# Minibinder design against a Cytophagales DinB-like domain-containing protein

Target sequence: MKNSLIKQFDLTLDIRNNVLKSLEQEDILFKIPESFNNHILWNAGHLMATHQMLLYSFSGSKERLDADFIKKYAKGTIPEEGVNQNDLVYVKENLIASVNQAKQDYESGYFGAYKSLTTSFGTTLASVEDAVQYIVLHEAMHYGQIKMLEKLLI

Starting binder sequence: QDGESYILKLKKDKEKMIIYVDLEGKKFILELDDDKVGVFVAQSDDAILVLVFNPKSNNLFVLFLKWGSNNIFEEDLDLEEEMEVKFKLN

Computed backbone of the complex, before any changes:
Amino acid sequence: MKNSLIKQFDLTLDIRNNVLKSLEQEDILFKIPESFNNHILWNAGHLMATHQMLLYSFSGSKERLDADFIKKYAKGTIPEEGVNQNDLVYVKENLIASVNQAKQDYESGYFGAYKSLTTSFGTTLASVEDAVQYIVLHEAMHYGQIKMLEKLLI
Amino acid sequence: QDGESYILKLKKDKEKMIIYVDLEGKKFILELDDDKVGVFVAQSDDAILVLVFNPKSNNLFVLFLKWGSNNIFEEDLDLEEEMEVKFKLN
């Protein structure tokens, strides 16, 4: 694996570790403040869903996380009403583990031929490597939203 | 040596509803909304800047990361009319 790609996975892990810390404040995770359309738990789940779609779905590879979970937190969804403790447990268990699994899957040649896409930012992803780089941006953006949600709710 | 030190300069213009952003001489504008959280993202070949502004509380969250660095910079600020943020990455 190239050094740049290793660092990109490591930056995603750094972000995921900080998100995991935010999930310790369980009393605010499912609250949606007036200025937002979602909550902290949805943003954390959305990181996981998007990561699976961009690395696995678009490479013609079987996702490592539950298909129903990925669908629930995919782009364009809104949070379910109320608290979902099972989803919270699932996110806590897989937030870090799913990135480490993706590193292993990249190294083992698990990812197939990449189906090119253009992101909402106008960036064209034509390979798994392009997706790994874009994911760092996506993770940072949603981490910023999580931090602001914390500020609004604490 | 002079490594990974950065200066982020911020200037709020309430009349125009914008924040002027200067990161190491690169200039950006963050457009504001009276009642909605504003999210701004800028990227280069090797770095990402994320700013998240809450107009109700006047709080700005700053996140900066760089591909070659082993850590990220993050800071919650009470935004002043003019301010400087100095930080370092390894």
């Amino acid at each position: 694996m190239k050094n740049s790609l290793i660092k990109q996975f490591d930056l995603t892990l750094d972000i995921r570790n900080n998100v995991l810390k935010s999930l310790e404040q369980e009393d605010i995770l499912f609250k949606i403040p007036e200025s937002f359309n979602n909550h902290i738990l949805w943003n954390a789940g959305h990181l996981m869903a998007t990561h699976q779609m961009l690395l696995y779905s678009f490479s013609g590879s079987k996702e490592r996380l539950d298909a129903d979970f990925i669908k629930k937190y995919a782009k364009g969804t809104i949070p379910e009403e109320g608290v979902n403790q099972n989803d919270l447990v699932y996110v806590k268990e897989n937030l870090i583990a799913s990135v480490n699994q993706a590193k292993q899957d990249y190294e083992s040649g698990y990812f197939g031929a990449y189906k090119s896409l253009t992101t909402s930012f106008g960036t064209t992803l034509a390979s798994v490597e392009d997706a790994v780089q874009y994911i760092v941006l996506h993770e940072a953006m949603h981490y910023g939203q999580i931090k602001m949600l914390e500020k609004l709710l604490i | 040596q002079d490594g990974e030190s950065y200066i982020l300069k911020l200037k709020k213009d309430k009349e125009k509803m914008i924040i002027y952003v200067d990161l190491e001489g690169k200039k950006f504008i963050l457009e504001l909304d009276d009642d909605k959280v504003g999210v701004f993202v800028a990227q280069s070949d090797d770095a990402i800047l994320v700013l998240v502004f809450n107009p109700k509380s006047n709080n700005l969250f700053v996140l900066f990361l760089k591909w070659g660095s082993n850590n990220i910079f993050e800071e919650d600020l009470d935004l002043e009319e003019e301010m400087e943020v100095k930080f370092k990455l390894n």

All structures and binding outcomes here came from computation, not from experiment.

## Around target Tyr143

The first design combined L65M and E74G in the starting binder. Strand residue Leu65 had grazed target Leu11, Ile15, Val136 and Ala140, while Glu74, on the next strand, hydrogen-bonded to target Tyr143 and packed against it. Applied to the starting binder, the pair was predicted to disfavor binding. No reliable pose emerged. Glycine has no side chain to offer the tyrosine, a plausible cause, though this design could not separate the two edits.

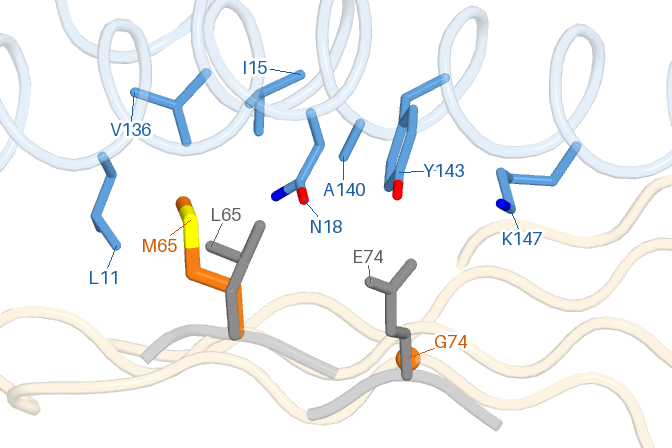
L65M and E74G overlaid on the earlier pose near target Leu11, Ile15 and Tyr143, with old side chains gray, new ones orange and target residues blue. Throughout, dashed lines are the polar contacts of just the one model drawn; a bond that most other predictions lack is treated as absent in the text.

E74M on its own replaced the glutamate that bonded to target Tyr143. According to the prediction, this variant bound worse than the starting binder, still the current lead. Again it could not be placed with confidence. Methionine has the length to pack against a ring but lacks a carboxylate to accept the tyrosine's hydrogen bond, which suggested that the polar contact mattered.

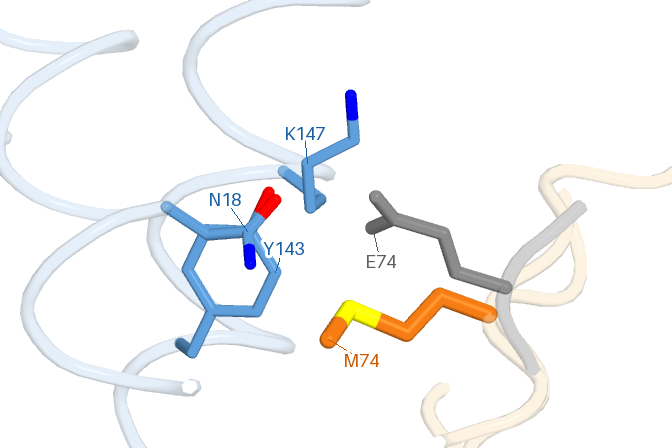
E74M with target Asn18, Tyr143 and Lys147.

## Along the target helix from Gln133 to Leu152

N59L changed a strand asparagine that rested against target Lys151. The computed call was that binding went up sharply, and this design became the current lead. Leu59 kept the lysine contact and also reached target Met148. A nonpolar side chain probably suited the methionine and the hydrocarbon stem of the lysine better than an amide did. Elsewhere, binder Lys36 gained hydrogen bonds to target Asn37 and the Glu34 backbone and packed against target Ser35, while binder Trp67 lost touch with target Gln133.

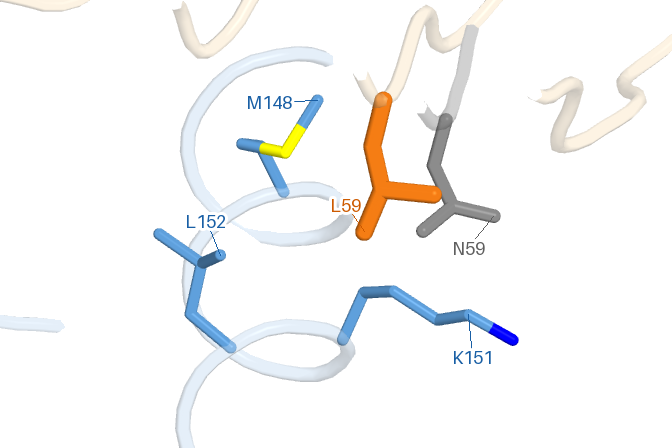
N59L with target Met148, Lys151 and Leu152.

The next design paired K36N with L59Y. Binder loop residue Lys36 had engaged target Glu34, Ser35 and Asn37, and Leu59 had lain against target Met148 and Lys151. Applied to the current lead, these edits strongly disfavored binding in the model. Tyr59 retained both partners, but Asn36 only brushed target Ser35. Asparagine may have been too short to reach the target loop, or tyrosine's hydroxyl may have suited the nonpolar patch poorly. Neither edit was tested alone.

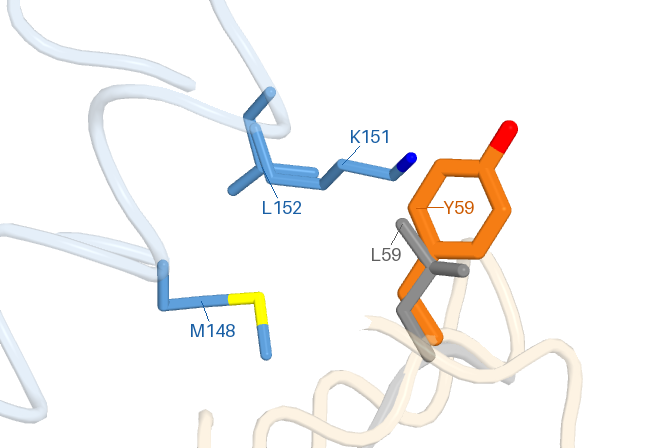
L59Y with target Met148, Lys151 and Leu152.

V41G and I72M came together. Strand residue Val41 had packed against target Leu137 and Met141, and loop residue Ile72 had only skimmed target Asp14. The variant was predicted to bind better than the current lead and replaced it, carrying both edits forward. Gly41 made only faint contact with the valine's partners, and Met72 lightly touched target Asn18. However, binder Gln43 now packed against target Gln133 and hydrogen-bonded to its backbone, and binder Lys56 met target Glu34. Removing the valine may have let the sheet settle against the helix, although the gain could not be assigned to either edit.

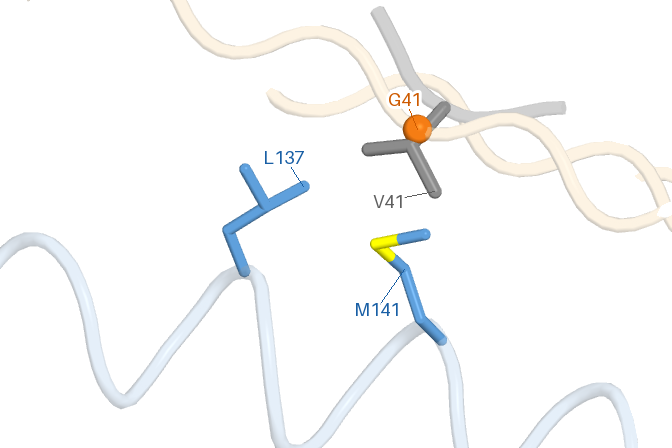
V41G with target Leu137 and Met141.

S57G removed the side chain of a binder loop serine that had marginal contact with target Leu152. The modelled call was a steep drop in binding, and no dependable pose was found. So faint a contact did not explain the result. Glycine may have loosened the loop that runs into the strand carrying binder Leu59.

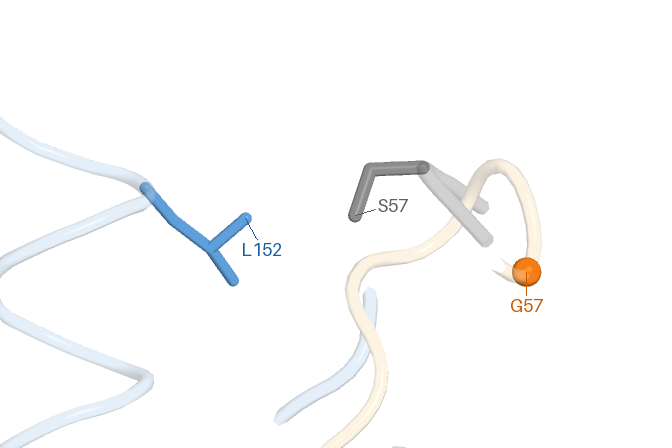
S57G overlaid on the earlier pose, with target Leu152.

D35F was combined with V52L. Binder loop residue Asp35 had just brushed target Glu34 and Ser35, while strand residue Val52 sat against target Gly144, Gln145 and Met148. In the current lead, the pair was expected to disfavor binding heavily. Phe35 only grazed target Ser35, and Leu52 kept the valine's partners. Binder Val37 gained target Met148, but binder Val39 lost target Met141 and Gln145, and binder Asn54 lost target Leu152. The longer leucine may have propped the sheet away from the helix, though the phenylalanine beside a polar loop could also have been responsible.

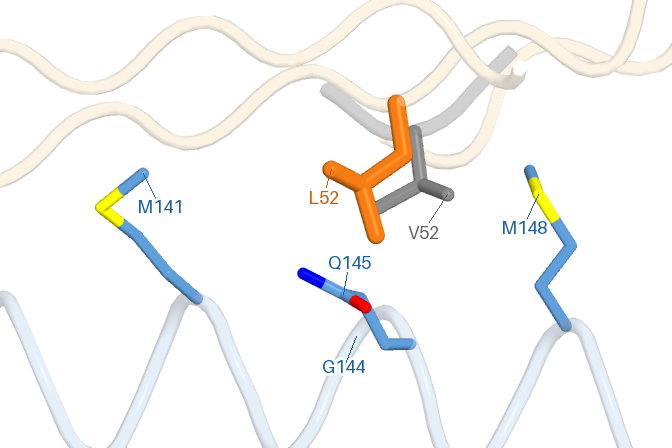
V52L with target Met141, Gly144, Gln145 and Met148.

Q43M replaced the strand glutamine that packed against target Gln133 and Leu137 and hydrogen-bonded to the Gln133 backbone. According to the prediction, the variant bound about as well as the current lead, which was retained. Met43 preserved the packing without the hydrogen bond, and binder Leu65 gained contact with target Leu11. The bond therefore seemed dispensable when a side chain of similar length covered the same surface.

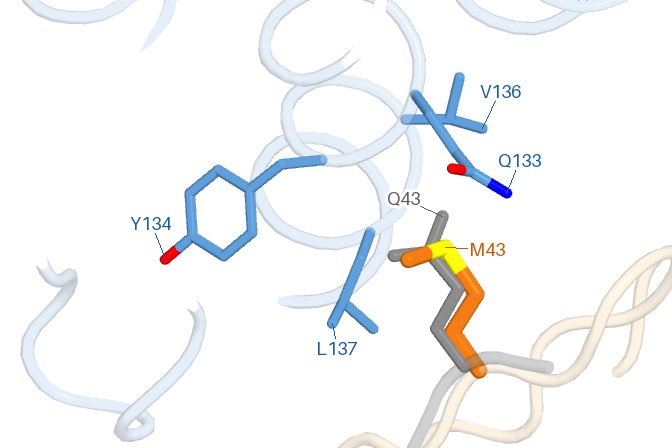
Q43M with target Gln133, Tyr134, Val136 and Leu137.

A42L enlarged a strand residue that had made only glancing contact with target Leu137. The computed call was flat, and the edit was not kept. Leu42 came no more firmly into contact than the alanine had. Side chains alternate between the faces of a strand, so this one, between binder positions 41 and 43, probably pointed away from the target.

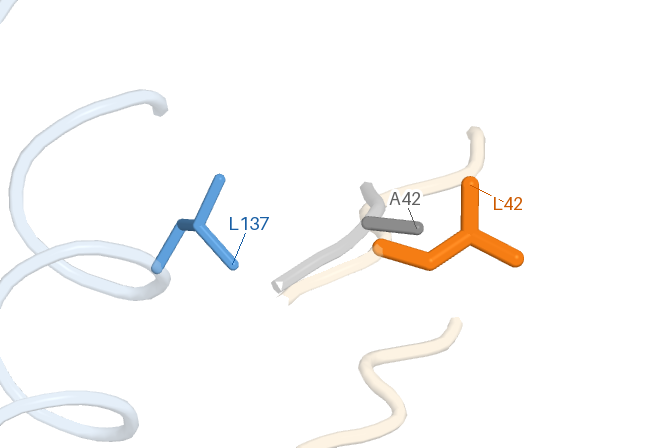
A42L with target Leu137.

G41V and E74V followed. Binder Gly41 had lightly touched target Leu137 and Met141, and Glu74 had held its hydrogen bond and packing with target Tyr143. Applied to the current lead, the pair was predicted to disfavor binding severely, and it yielded no trustworthy pose. Valine at binder position 41 had been compatible with a defined pose in earlier designs, whereas every replacement of Glu74 came with the loss of one. That made E74V the likelier cause, though restoring the bulk at position 41 may have added to it.

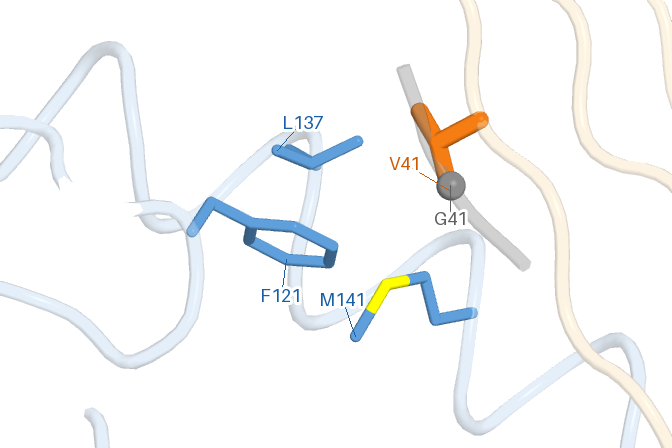
G41V with target Phe121, Leu137 and Met141.

K36S and Q43P altered residues at opposite ends of the interface. Binder Lys36 had engaged target Glu34, Ser35 and Asn37, and Gln43 had contacted target Gln133 and Leu137. The prediction had this variant binding far worse than the current lead. Neither new residue held a steady contact, and the pose shifted, with binder Val52 losing target Gln145 and binder Trp67 losing target Leu11. Serine has little reach, and proline lacks the backbone hydrogen that helps pair strands, so either edit or both could have done the damage.

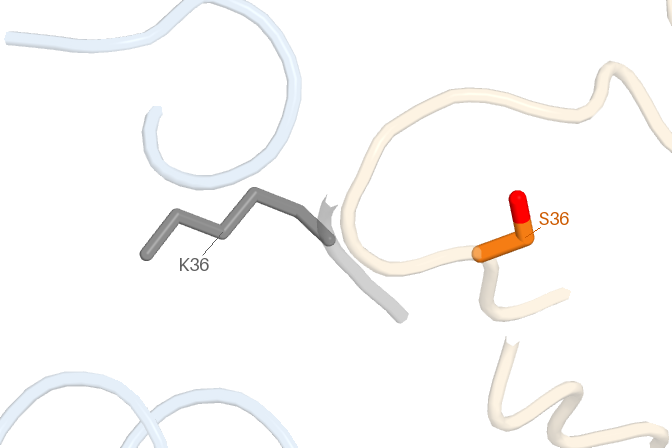
K36S with the earlier binder overlaid on the new pose and no target residue near enough to be drawn.

V50Y put an aromatic ring in the middle of the binder's sheet, where Val50 had packed against target Ala140 and Met141. The modelled call was that binding fell steeply, with no credible pose. The valine lay close to the helix over a small alanine, and there was probably no room for a tyrosine between the two surfaces.

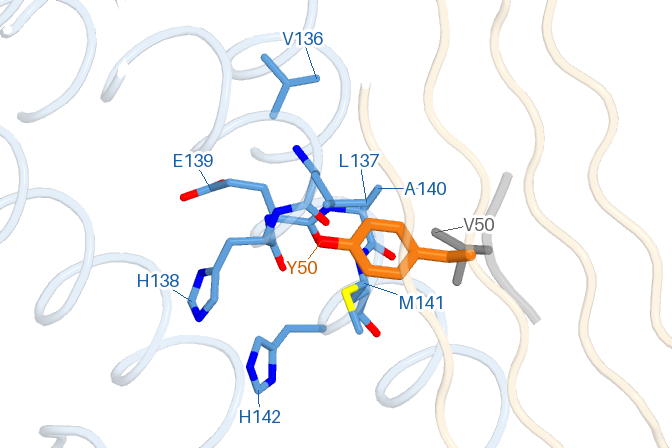
V50Y overlaid on the earlier pose, with target residues including Leu137, Ala140 and Met141.

## The target's Glu34–Asn37 loop and the interface rim

N54H changed a strand asparagine that hydrogen-bonded to target Ser35 and packed against target Met148 and Leu152. Applied to the current lead, it was predicted to be roughly binding-neutral and was not carried forward. His54 kept that packing, added target Phe36 and bonded to the target Glu34 backbone instead. The binder's Asp35 backbone and Pro55 engaged target Ser35, and binder Leu65 met target Leu11, but binder Lys36 lost its hold on the target loop. One set of loop contacts appeared to have been traded for another of similar worth.

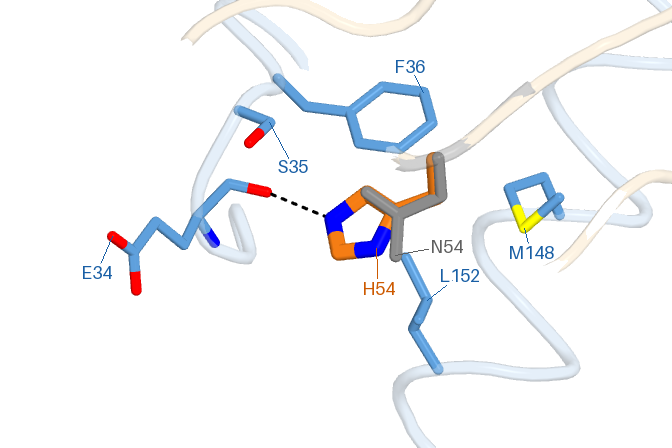
N54H with target Glu34, Ser35, Phe36, Met148 and Leu152.

D45E lengthened a binder loop aspartate that had only skimmed target Gln133. According to the prediction, the variant bound much as the current lead did, so the lead stayed. Glu45 had no stable contact with the target. The edit preserved the charge at a peripheral position that apparently contributed little.

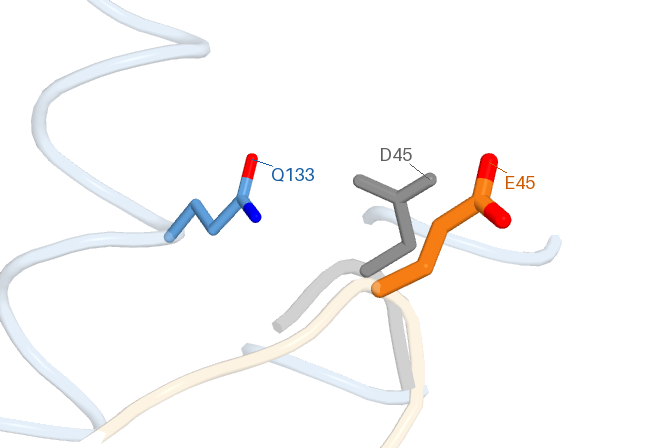
D45E with target Gln133.

V37M replaced a binder loop valine that packed against target Phe36 and formed a backbone-to-backbone hydrogen bond with target Ser35. The computed call was that binding went down, and the edit was dropped. Met37 kept both interactions and extended to target Gln145 and Met148, but neighboring binder Lys36 lost its contacts with target Glu34, Ser35 and Asn37. The longer side chain may have displaced the binder loop. Unlike N54H, it brought no new hydrogen bonds to make up for the loss.

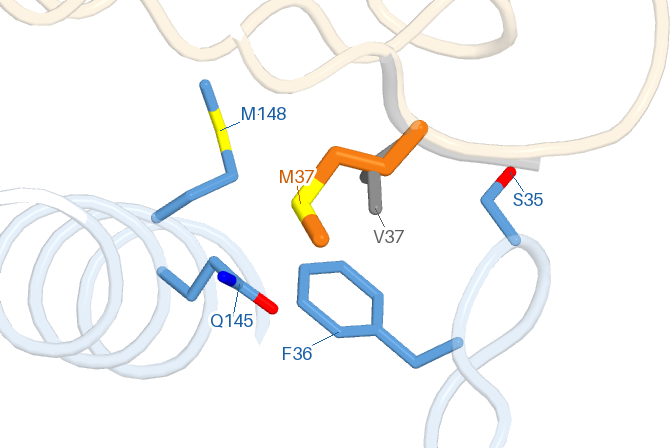
V37M with target Ser35, Phe36, Gln145 and Met148.

L59F placed a ring where the binder's leucine had lain against target Met148 and Lys151. In the current lead, it was predicted to be about neutral for binding and was not adopted. Phe59 kept both partners and added target Leu152. The site seemed to accept a larger nonpolar residue without rewarding it, so ring size alone was unlikely to explain the earlier K36N and L59Y result.

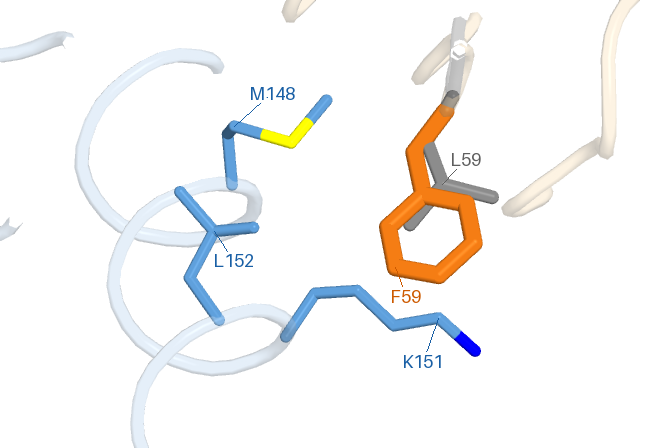
L59F with target Met148, Lys151 and Leu152.

## The whole interface

The best design carried V41G, N59L and I72M. It had a confidently modelled interface and was predicted to bind far better than the starting binder.

Final binder sequence: QDGESYILKLKKDKEKMIIYVDLEGKKFILELDDDKVGVFGAQSDDAILVLVFNPKSNLLFVLFLKWGSNNMFEEDLDLEEEMEVKFKLN

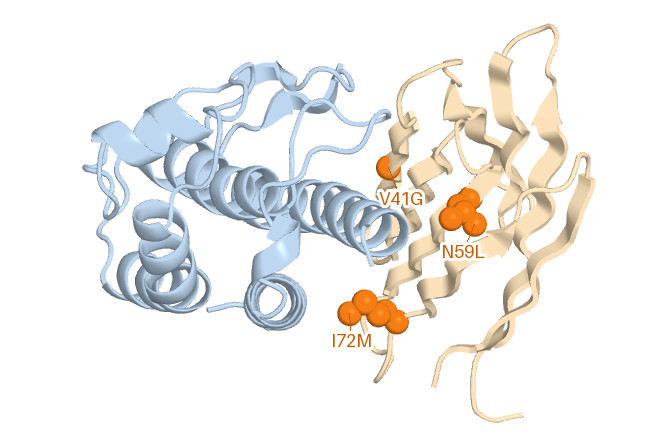
The final complex, with the target pale blue, the binder pale orange and the side chains that differ from the start as orange spheres.

The predictions favored a nonpolar sheet fitted closely to the target helix. Binder Val39, Ile48, Val50 and Val52 covered the stretch from target Val136 to Met148, with Phe61 and Leu63 alongside over target Ala140, Tyr143, Gly144 and Lys147. Compact side chains appeared to suit the center, particularly at binder position 50 and possibly at 41 and 52. Binder position 59 did well with leucine or phenylalanine against target Met148 and Lys151, and position 43 with glutamine or methionine against target Gln133 and Leu137.

Around that core, the models favored keeping binder Glu74 bonded to target Tyr143 and maintaining polar contacts with the target's Glu34–Asn37 loop. Binder Lys36, Asn54 and the Val37 backbone supplied hydrogen bonds there, although histidine at 54 offered a comparable arrangement. Binder Lys56 added a salt bridge to target Glu34, and binder Trp67 rested on target Lys7 and Leu11.

The predictions argued against replacing binder Glu74 with a nonpolar residue, or placing tyrosine at binder position 50, methionine at 37 or glycine at 57. Shortening Lys36 and putting proline at 43 were also suspect, though both were tried only alongside another edit.